The binder, a helical minibinder of 78 residues, covers a surface of the bacterial DNA-binding protein HU-alpha that runs along a helix and onto a neighboring strand. Alanine, isoleucine, valine and leucine side chains lie here among polar and acidic ones.

Target sequence: MKKLELVREIAKTTNMTQTQASQALDATLTIIKEALKNKDDVRLVGFGSFKVNTRKARTGVNPQTKKPMNIAASNVAKFVPGKELREMVNNKTATNNTTTNKKTTTTKKTNKK

Starting binder: SKSFLEYVKEYLLRNFDKKDAASQALILAYVAMAAEGVESKEAYELRKKIVEAAKNKNRKEFERYMDEFVKLVEEEAQ

Co-folded model of the target and the binder:
């Protein structure tokens, strides 16, 4: 799903114009990016959290040269799914156990040899 | 650390003097309610007052209603 397709679905679901839906999505993403730039978490109820993991600079030893080496600090943005989202994804996987049209038809008919 | 609602408030206040401030307030207050799972009549009424304050270019009322909105939505949220 591309961004424009997401905007269209938002507009349809909320009964707003595509322009309003695009503005809402863009502003939301901008605000999340601003929070993460400041190392603030964004917790979204029923969905999950956006976080930044900070890895501090440190000194190690190069095992080849036996000399000290610096390991630079870094920041990694990540999404941590909430409990509800994790369960939803697994329920979709459980529903796939009844795979009716594609797997059942193809597997049983073609490879009984 | 600062909540998503506080970031929304600061964004809207920062952009208050722009021509699209009222439409942004309309959209972003709804997004904040949706993100927190809040759909109360009181929250919708405060959103309406925020939008009207932006249309009237009344920064003092806008900020006051935004503060009330953030407090209400946080209280109603989990």
């Amino acid at each position: 799903m591309k961004k424009l397709e997401l905007v269209r679905e938002i507009a349809k679901t909320t009964n707003m114009t595509q322009t309003q839906a695009s503005q809402a999505l863009d502003a939301t993403l901008t605000i999340i990016k601003e929070a993460l730039k400041n190392k603030d978490d964004v917790r979204l109820v029923g969905f999950g959290s956006f976080k930044v993991n900070t890895r501090k600079a440190r000194t190690g030893v190069n095992p080849q040269t036996k000399k000290p080496m610096n390991i630079a600090a870094s920041n990694v943005a990540k999404f941590v799914p909430g409990k509800e989202l994790r369960e939803m994804v697994n329920n979709k996987t459980a529903t796939n156990n009844t795979t009716t049209n594609k797997k059942t038809t193809t597997t049983k008919k073609t490879n009984k040899k | 650390s600062k909540s998503f609602l506080e970031y929304v408030k600061e964004y809207l206040l920062r952009n208050f003097d722009k021509k699209d401030a009222a439409s942004q307030a309309l959209i972003l207050a709804y997004v904040a309610m949706a993100a927190e799972g809040v759909e109360s009549k009181e929250a919708y009424e405060l959103r309406k007052k925020i939008v009207e304050a932006a249309k009237n270019k009344n920064r003092k009322e806008f900020e006051r209603y935004m503060d009330e909105f953030v407090k209400l939505v946080e209280e109603e949220a989990q």

Each round mutates the parent sequence, the best design so far. All structures and rankings are computer predictions, untested by experiment.

## Round 1: Ser23, Leu26, Tyr30

The binder's second helix takes glutamine in place of Ser23, asparagine in place of Leu26 and leucine in place of Tyr30. It ranks far better and becomes the parent sequence. Position 23 now grazes target Gln20 as well as target Gln23, while positions 26 and 30 lose faint contacts and binder Tyr7 leaves target Ile31. These contacts do not explain the gain.

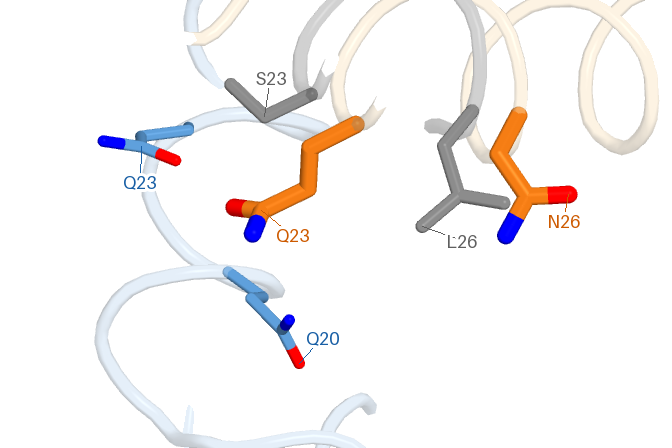
The mutations to Gln23 and Asn26 near target Gln20 and Gln23, with old side chains gray, new ones orange and target residues blue. Only one of the repeated predictions is pictured each time, with dashes for its possible hydrogen bonds; the text counts only contacts that most of the models share.

## Round 2: Phe4, Ile27, Leu28

With alanine in place of Phe4, leucine in place of Ile27 and valine in place of Leu28, the design ranks far worse. It has no reliable predicted placement. In the parent, Phe4 and Leu28 both rest on target Ile31, so shortening them plausibly removes hydrophobic packing.

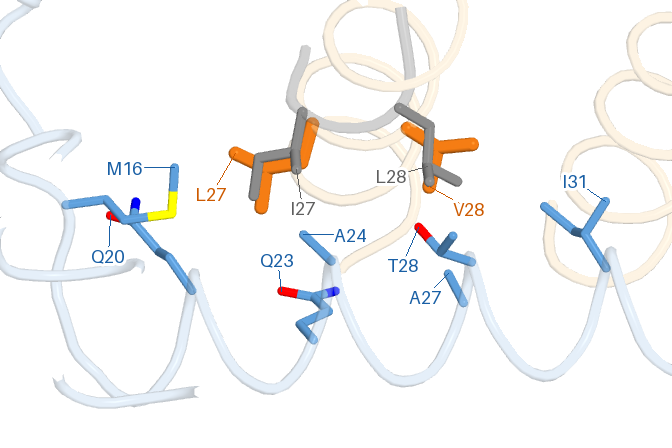
The mutations to Leu27 and Val28, with target Gln20, Ala24, Ala27 and Ile31.

## Round 3: Lys2, Tyr11, Gln23, Glu36

Next come tyrosine in place of Lys2, isoleucine in place of Tyr11, tryptophan in place of Gln23 and glutamine in place of Glu36. The result ranks far worse, and its docking is uncertain. The parent's Tyr11 spans target Ala27, Thr30 and Ile31, a patch that isoleucine may be too short to cover.

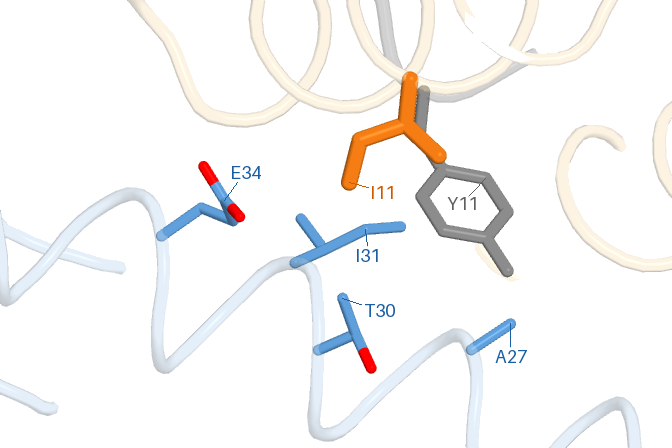
Isoleucine in place of Tyr11, with target Ala27, Thr30, Ile31 and Glu34.

## Round 4: Ala34, Ala35, Glu36

A binder with isoleucine in place of Ala34, leucine in place of Ala35 and glutamine in place of Glu36 ranks worse. Leu35 keeps the backbone hydrogen bond to target Val45 and reaches target Leu44, Gln36 bonds to the backbone of target Arg43, and Ile34 finds no steady partner. The added contacts leave the decline unexplained.

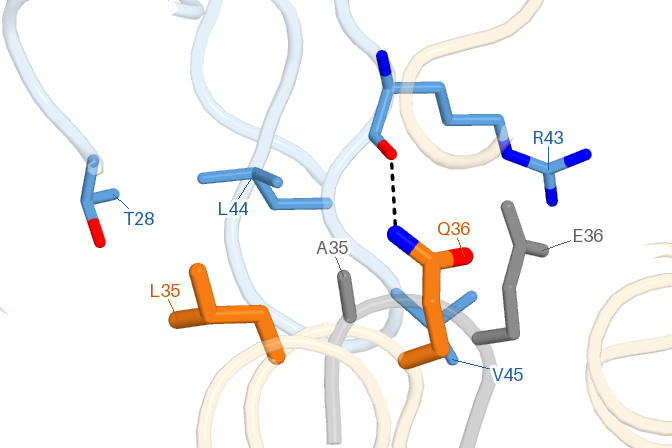
The mutations to Leu35 and Gln36, with target Arg43, Leu44 and Val45.

## Round 5: Asp20, Gln23, Val31

This round puts asparagine in place of Asp20, tyrosine in place of Gln23 and tyrosine in place of Val31, and ranks far worse. No dependable complex emerges. Binder Val31 sits against target Thr28 in the parent, where a large ring may not fit.

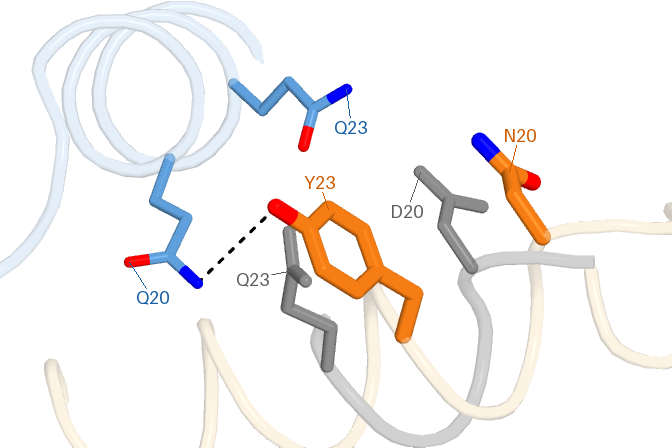
The mutations to Tyr23 and Asn20, with target Gln20 and Gln23.

## Round 6: Tyr7, Arg14, Leu28, Glu36

The mutations are glutamine in place of Tyr7, lysine in place of Arg14, proline in place of Leu28 and phenylalanine in place of Glu36. Together they rank far worse, leaving the binder's position unresolved. Tyr7's hydrogen bonds to target Asn38 and Asp40 and Arg14's salt bridge to target Glu34 are at risk, and proline may distort the second helix.

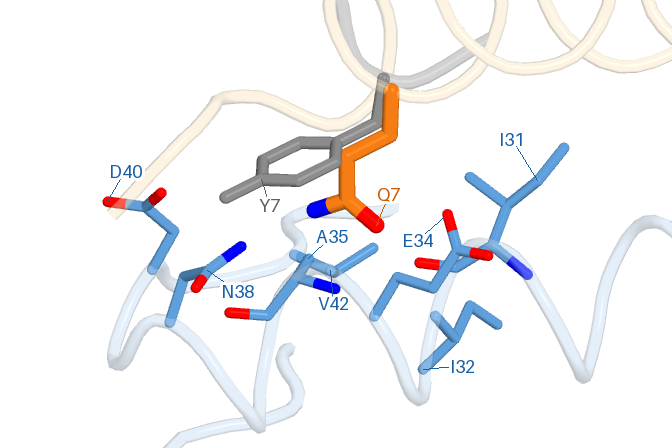
Glutamine in place of Tyr7, overlaid on the parent's pose, with target Ala35, Asn38 and Asp40.

## Round 7: Ser1, Tyr11, Asp20

Given asparagine in place of Ser1, arginine in place of Tyr11 and histidine in place of Asp20, the binder ranks far worse. Asn1 settles against target Asp40. Arg11 keeps target Ile31 and forms a salt bridge with target Glu34, but gives up target Ala27 and Thr30, while binder Val8 loses Ile31. The new charge pair may be poor compensation for that packing.

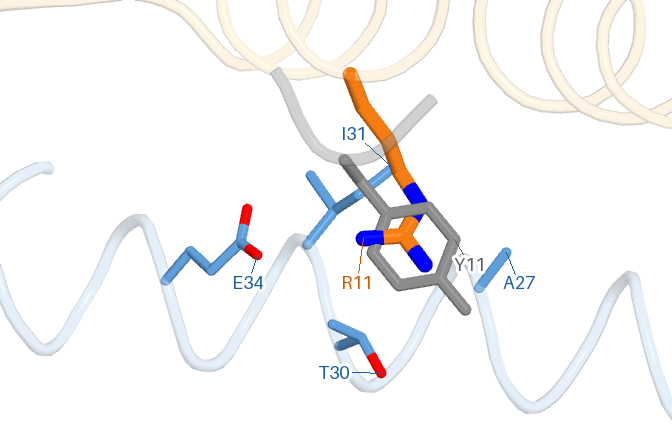
Arginine in place of Tyr11, with target Ala27, Thr30, Ile31 and Glu34.

## Round 8: Phe4, Tyr7, Gln23, Leu28

Here the binder carries tyrosine in place of Phe4, phenylalanine in place of Tyr7, methionine in place of Gln23 and glutamate in place of Leu28. It ranks far worse and cannot be placed with confidence. A hydroxyl and a charge probably suit the greasy surroundings of target Ile31 poorly, and position 7 loses its hydrogen-bonding group.

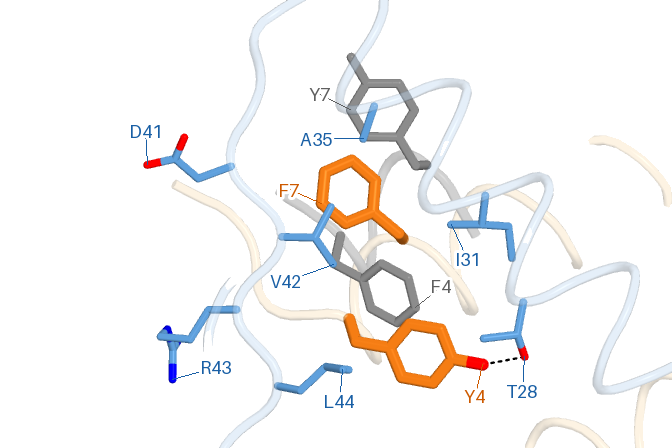
The mutations to Phe7 and Tyr4, with target Ile31, Ala35, Val42 and Leu44.

## Round 9: Tyr7, Gln23, Ile27, Leu30

Phenylalanine in place of Tyr7 returns, with serine in place of Gln23, asparagine in place of Ile27 and tyrosine in place of Leu30. This combination ranks far worse, with no trustworthy arrangement of the chains. Besides the missing Tyr7 hydroxyl, polar asparagine may be a poor substitute for Ile27 against target Gln20 and Ala24.

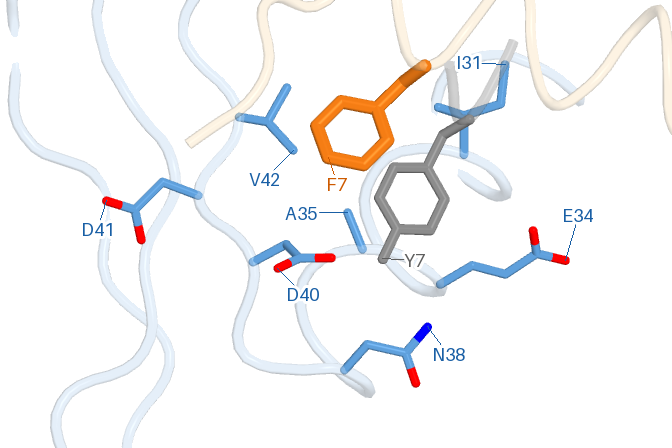
Phenylalanine in place of Tyr7, with target Glu34, Ala35, Asn38 and Asp40.

## Round 10: Phe4, Gln24, Val31, Gly37

With leucine in place of Phe4, lysine in place of Gln24, alanine in place of Val31 and valine in place of Gly37, the design ranks far worse. The binder shifts, and Leu4 lies along the target strand, off target Ile31. Despite new contacts, position 31 loses target Thr28, and hydrogen bonds from binder Lys2 to target Asp40 and binder Tyr7 to target Asn38 disappear. The larger Phe4 and Val31 may help hold the binder in register.

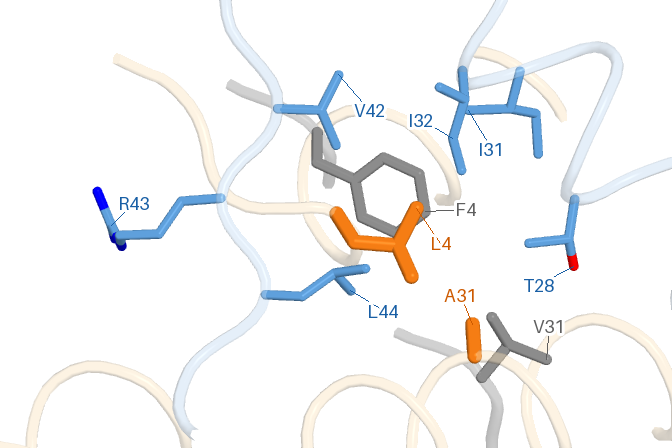
The mutations to Leu4 and Ala31, with target Thr28, Ile31, Val42 and Leu44.

## Round 11: Lys2, Gln23, Glu36

Phenylalanine in place of Lys2, leucine in place of Gln23 and leucine in place of Glu36 give a binder that ranks far worse. The contacts offer no clear reason: position 2 keeps its backbone hydrogen bond to target Asp40, binder Ser1 adds a bond to the same residue, and Leu23 leans on target Gln20.

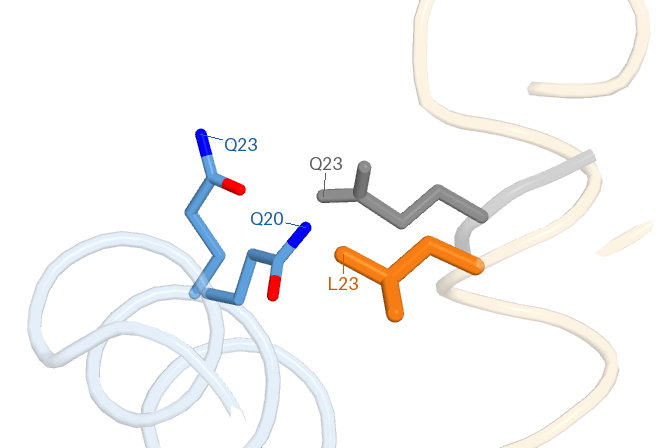
Leucine in place of binder Gln23, with target Gln20 and Gln23.

## Round 12: Tyr7, Val31, Ala34, Ala35

This variant has histidine in place of Tyr7, leucine in place of Val31, glycine in place of Ala34 and asparagine in place of Ala35. It ranks far worse. His7 still bonds to target Asp40 but misses target Asn38 and Glu34, and Asn35 lacks the backbone bond to target Val45. These losses may contribute, as may glycine's tendency to loosen helices.

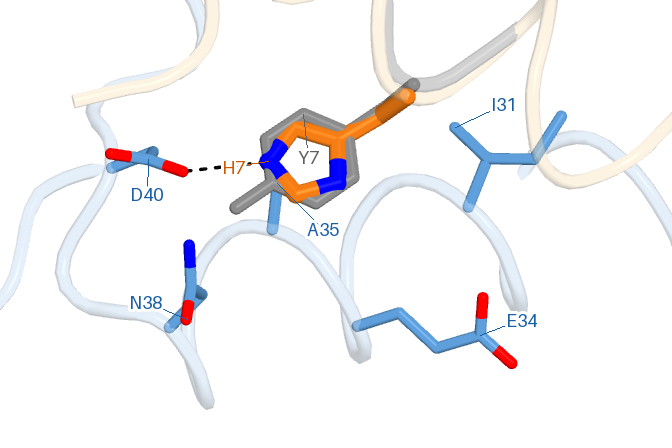
Histidine in place of Tyr7, with target Glu34, Ala35, Asn38 and Asp40.

## Round 13: Gln23, Leu28, Met66

The binder receives serine in place of Gln23, valine in place of Leu28 and leucine in place of Met66, and ranks worse. Ser23 hydrogen-bonds to target Gln23, and position 66 stays off the interface. The shorter Val28 misses target Ile31, and binder Ala35 loses its bond to target Val45, which together may outweigh the gains.

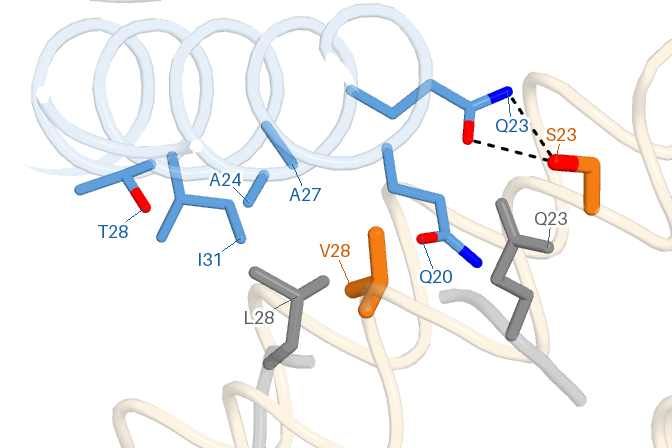
The mutations to Val28 and Ser23, with target Gln23, Ala27 and Ile31.

## Round 14: Phe4, Gln23, Ala35

Tyrosine in place of Phe4 joins leucine in place of Gln23 and valine in place of Ala35. The trio ranks far worse, and the modelled complex is uncertain. As in round 8, a hydroxyl may be unwelcome where Phe4 meets target Ile31 and Val42, though neither round isolates it.

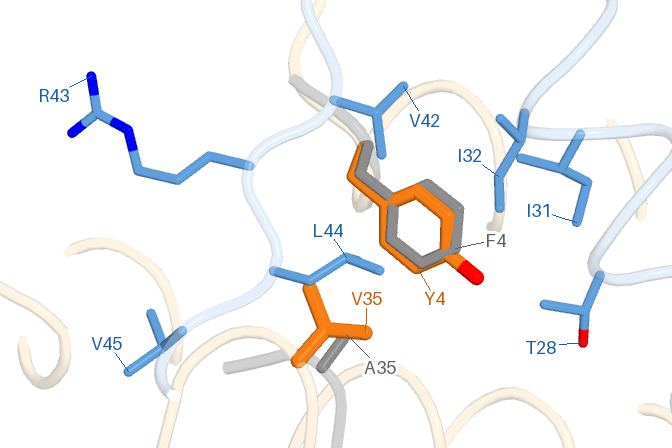
The mutations to Tyr4 and Val35, with target Ile31, Val42, Leu44 and Val45.

## Round 15: Asp20, Ala29, Phe69

With threonine in place of Asp20, leucine in place of Ala29 and tryptophan in place of Phe69, the design ranks better and becomes the parent sequence. Leu29 reaches target Thr14, while Thr20 and Trp69 make no lasting target contact. The binder shifts, bringing its Phe4, Asn26 and Ile27 onto target Ile32, Met16 and Ala27, respectively. This broader coverage may offset the loss of binder Leu28's packing and binder Ala35's backbone bond.

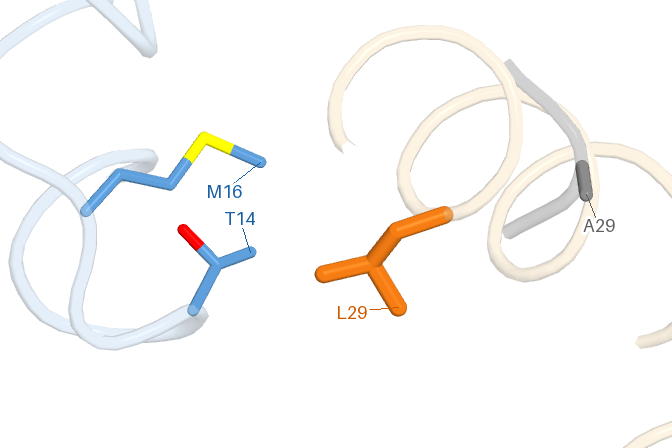
Leucine in place of Ala29, with target Thr14 and Met16 and the old binder overlaid on the new pose.

## Round 16: Ala34, Ser40, Glu63, Glu76

The binder takes leucine in place of Ala34, threonine in place of Ser40, serine in place of Glu63 and leucine in place of Glu76. It ranks better, and all four are kept. Where alanine only brushed the target, Leu34 nestles against target Leu44. That hydrophobic contact plausibly helps, although the other three mutations, all off the interface, could act through the fold. Isoleucine made no such contact in round 4, perhaps because of its shape or the earlier pose.

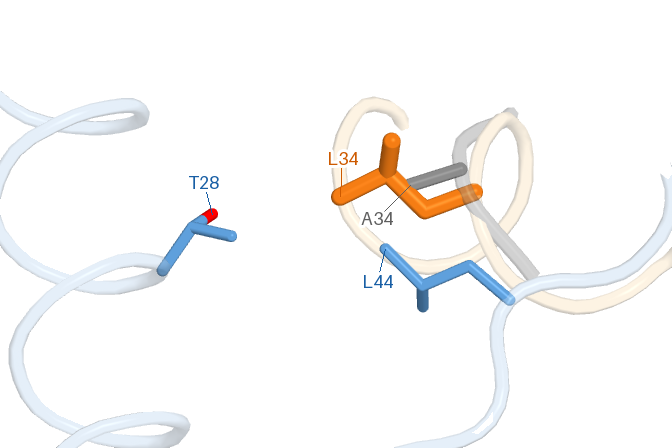
Leucine in place of Ala34, with target Thr28 and Leu44.

## What this target wants

The best design combines rounds 1, 15 and 16. It ranks far better than the start, with a confidently predicted interface.

Final binder: SKSFLEYVKEYLLRNFDKKTAAQQANILLLVAMLAEGVETKEAYELRKKIVEAAKNKNRKEFSRYMDEWVKLVEELAQ

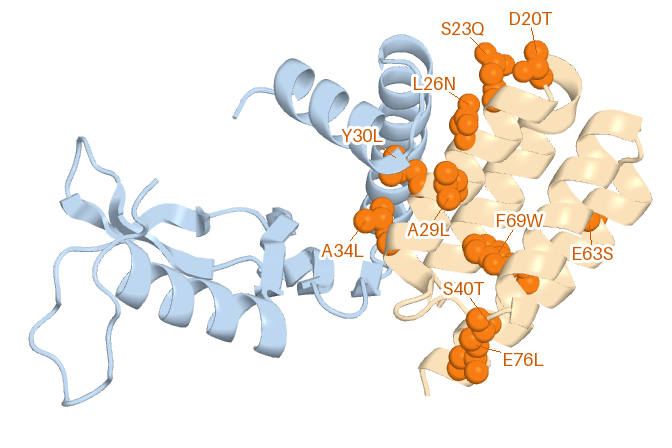
The final complex, with the target pale blue, the binder pale orange and side chains that differ from the start as orange spheres.

On the binder's first helix, the predictions favor Phe4, Val8 and Tyr11 gathered around target Ile31, with the nonpolar Phe4 ring also covering target Ile32, Val42 and Leu44. Polar contacts border this patch: binder Tyr7 bonds to target Asn38 and Asp40, the backbone of binder Lys2 to that same aspartate, and binder Arg14 pairs with target Glu34.

On the second helix, they favor mostly aliphatic side chains. Binder Ile27, Leu30 and Val31 cover the target helix from Ala24 to Thr28, binder Asn26 and Leu29 now meet target Met16, binder Met33 meets target Thr14, and binder Leu34 meets target Leu44.

Mutations always came in groups, so the warnings are tentative. The predictions disfavor replacing the aromatics at binder positions 4, 7 and 11, making 27 polar, shortening or charging 28, and resizing 31. An extra hydrogen bond or salt bridge is no guarantee of progress, since several designs gain one and still rank worse.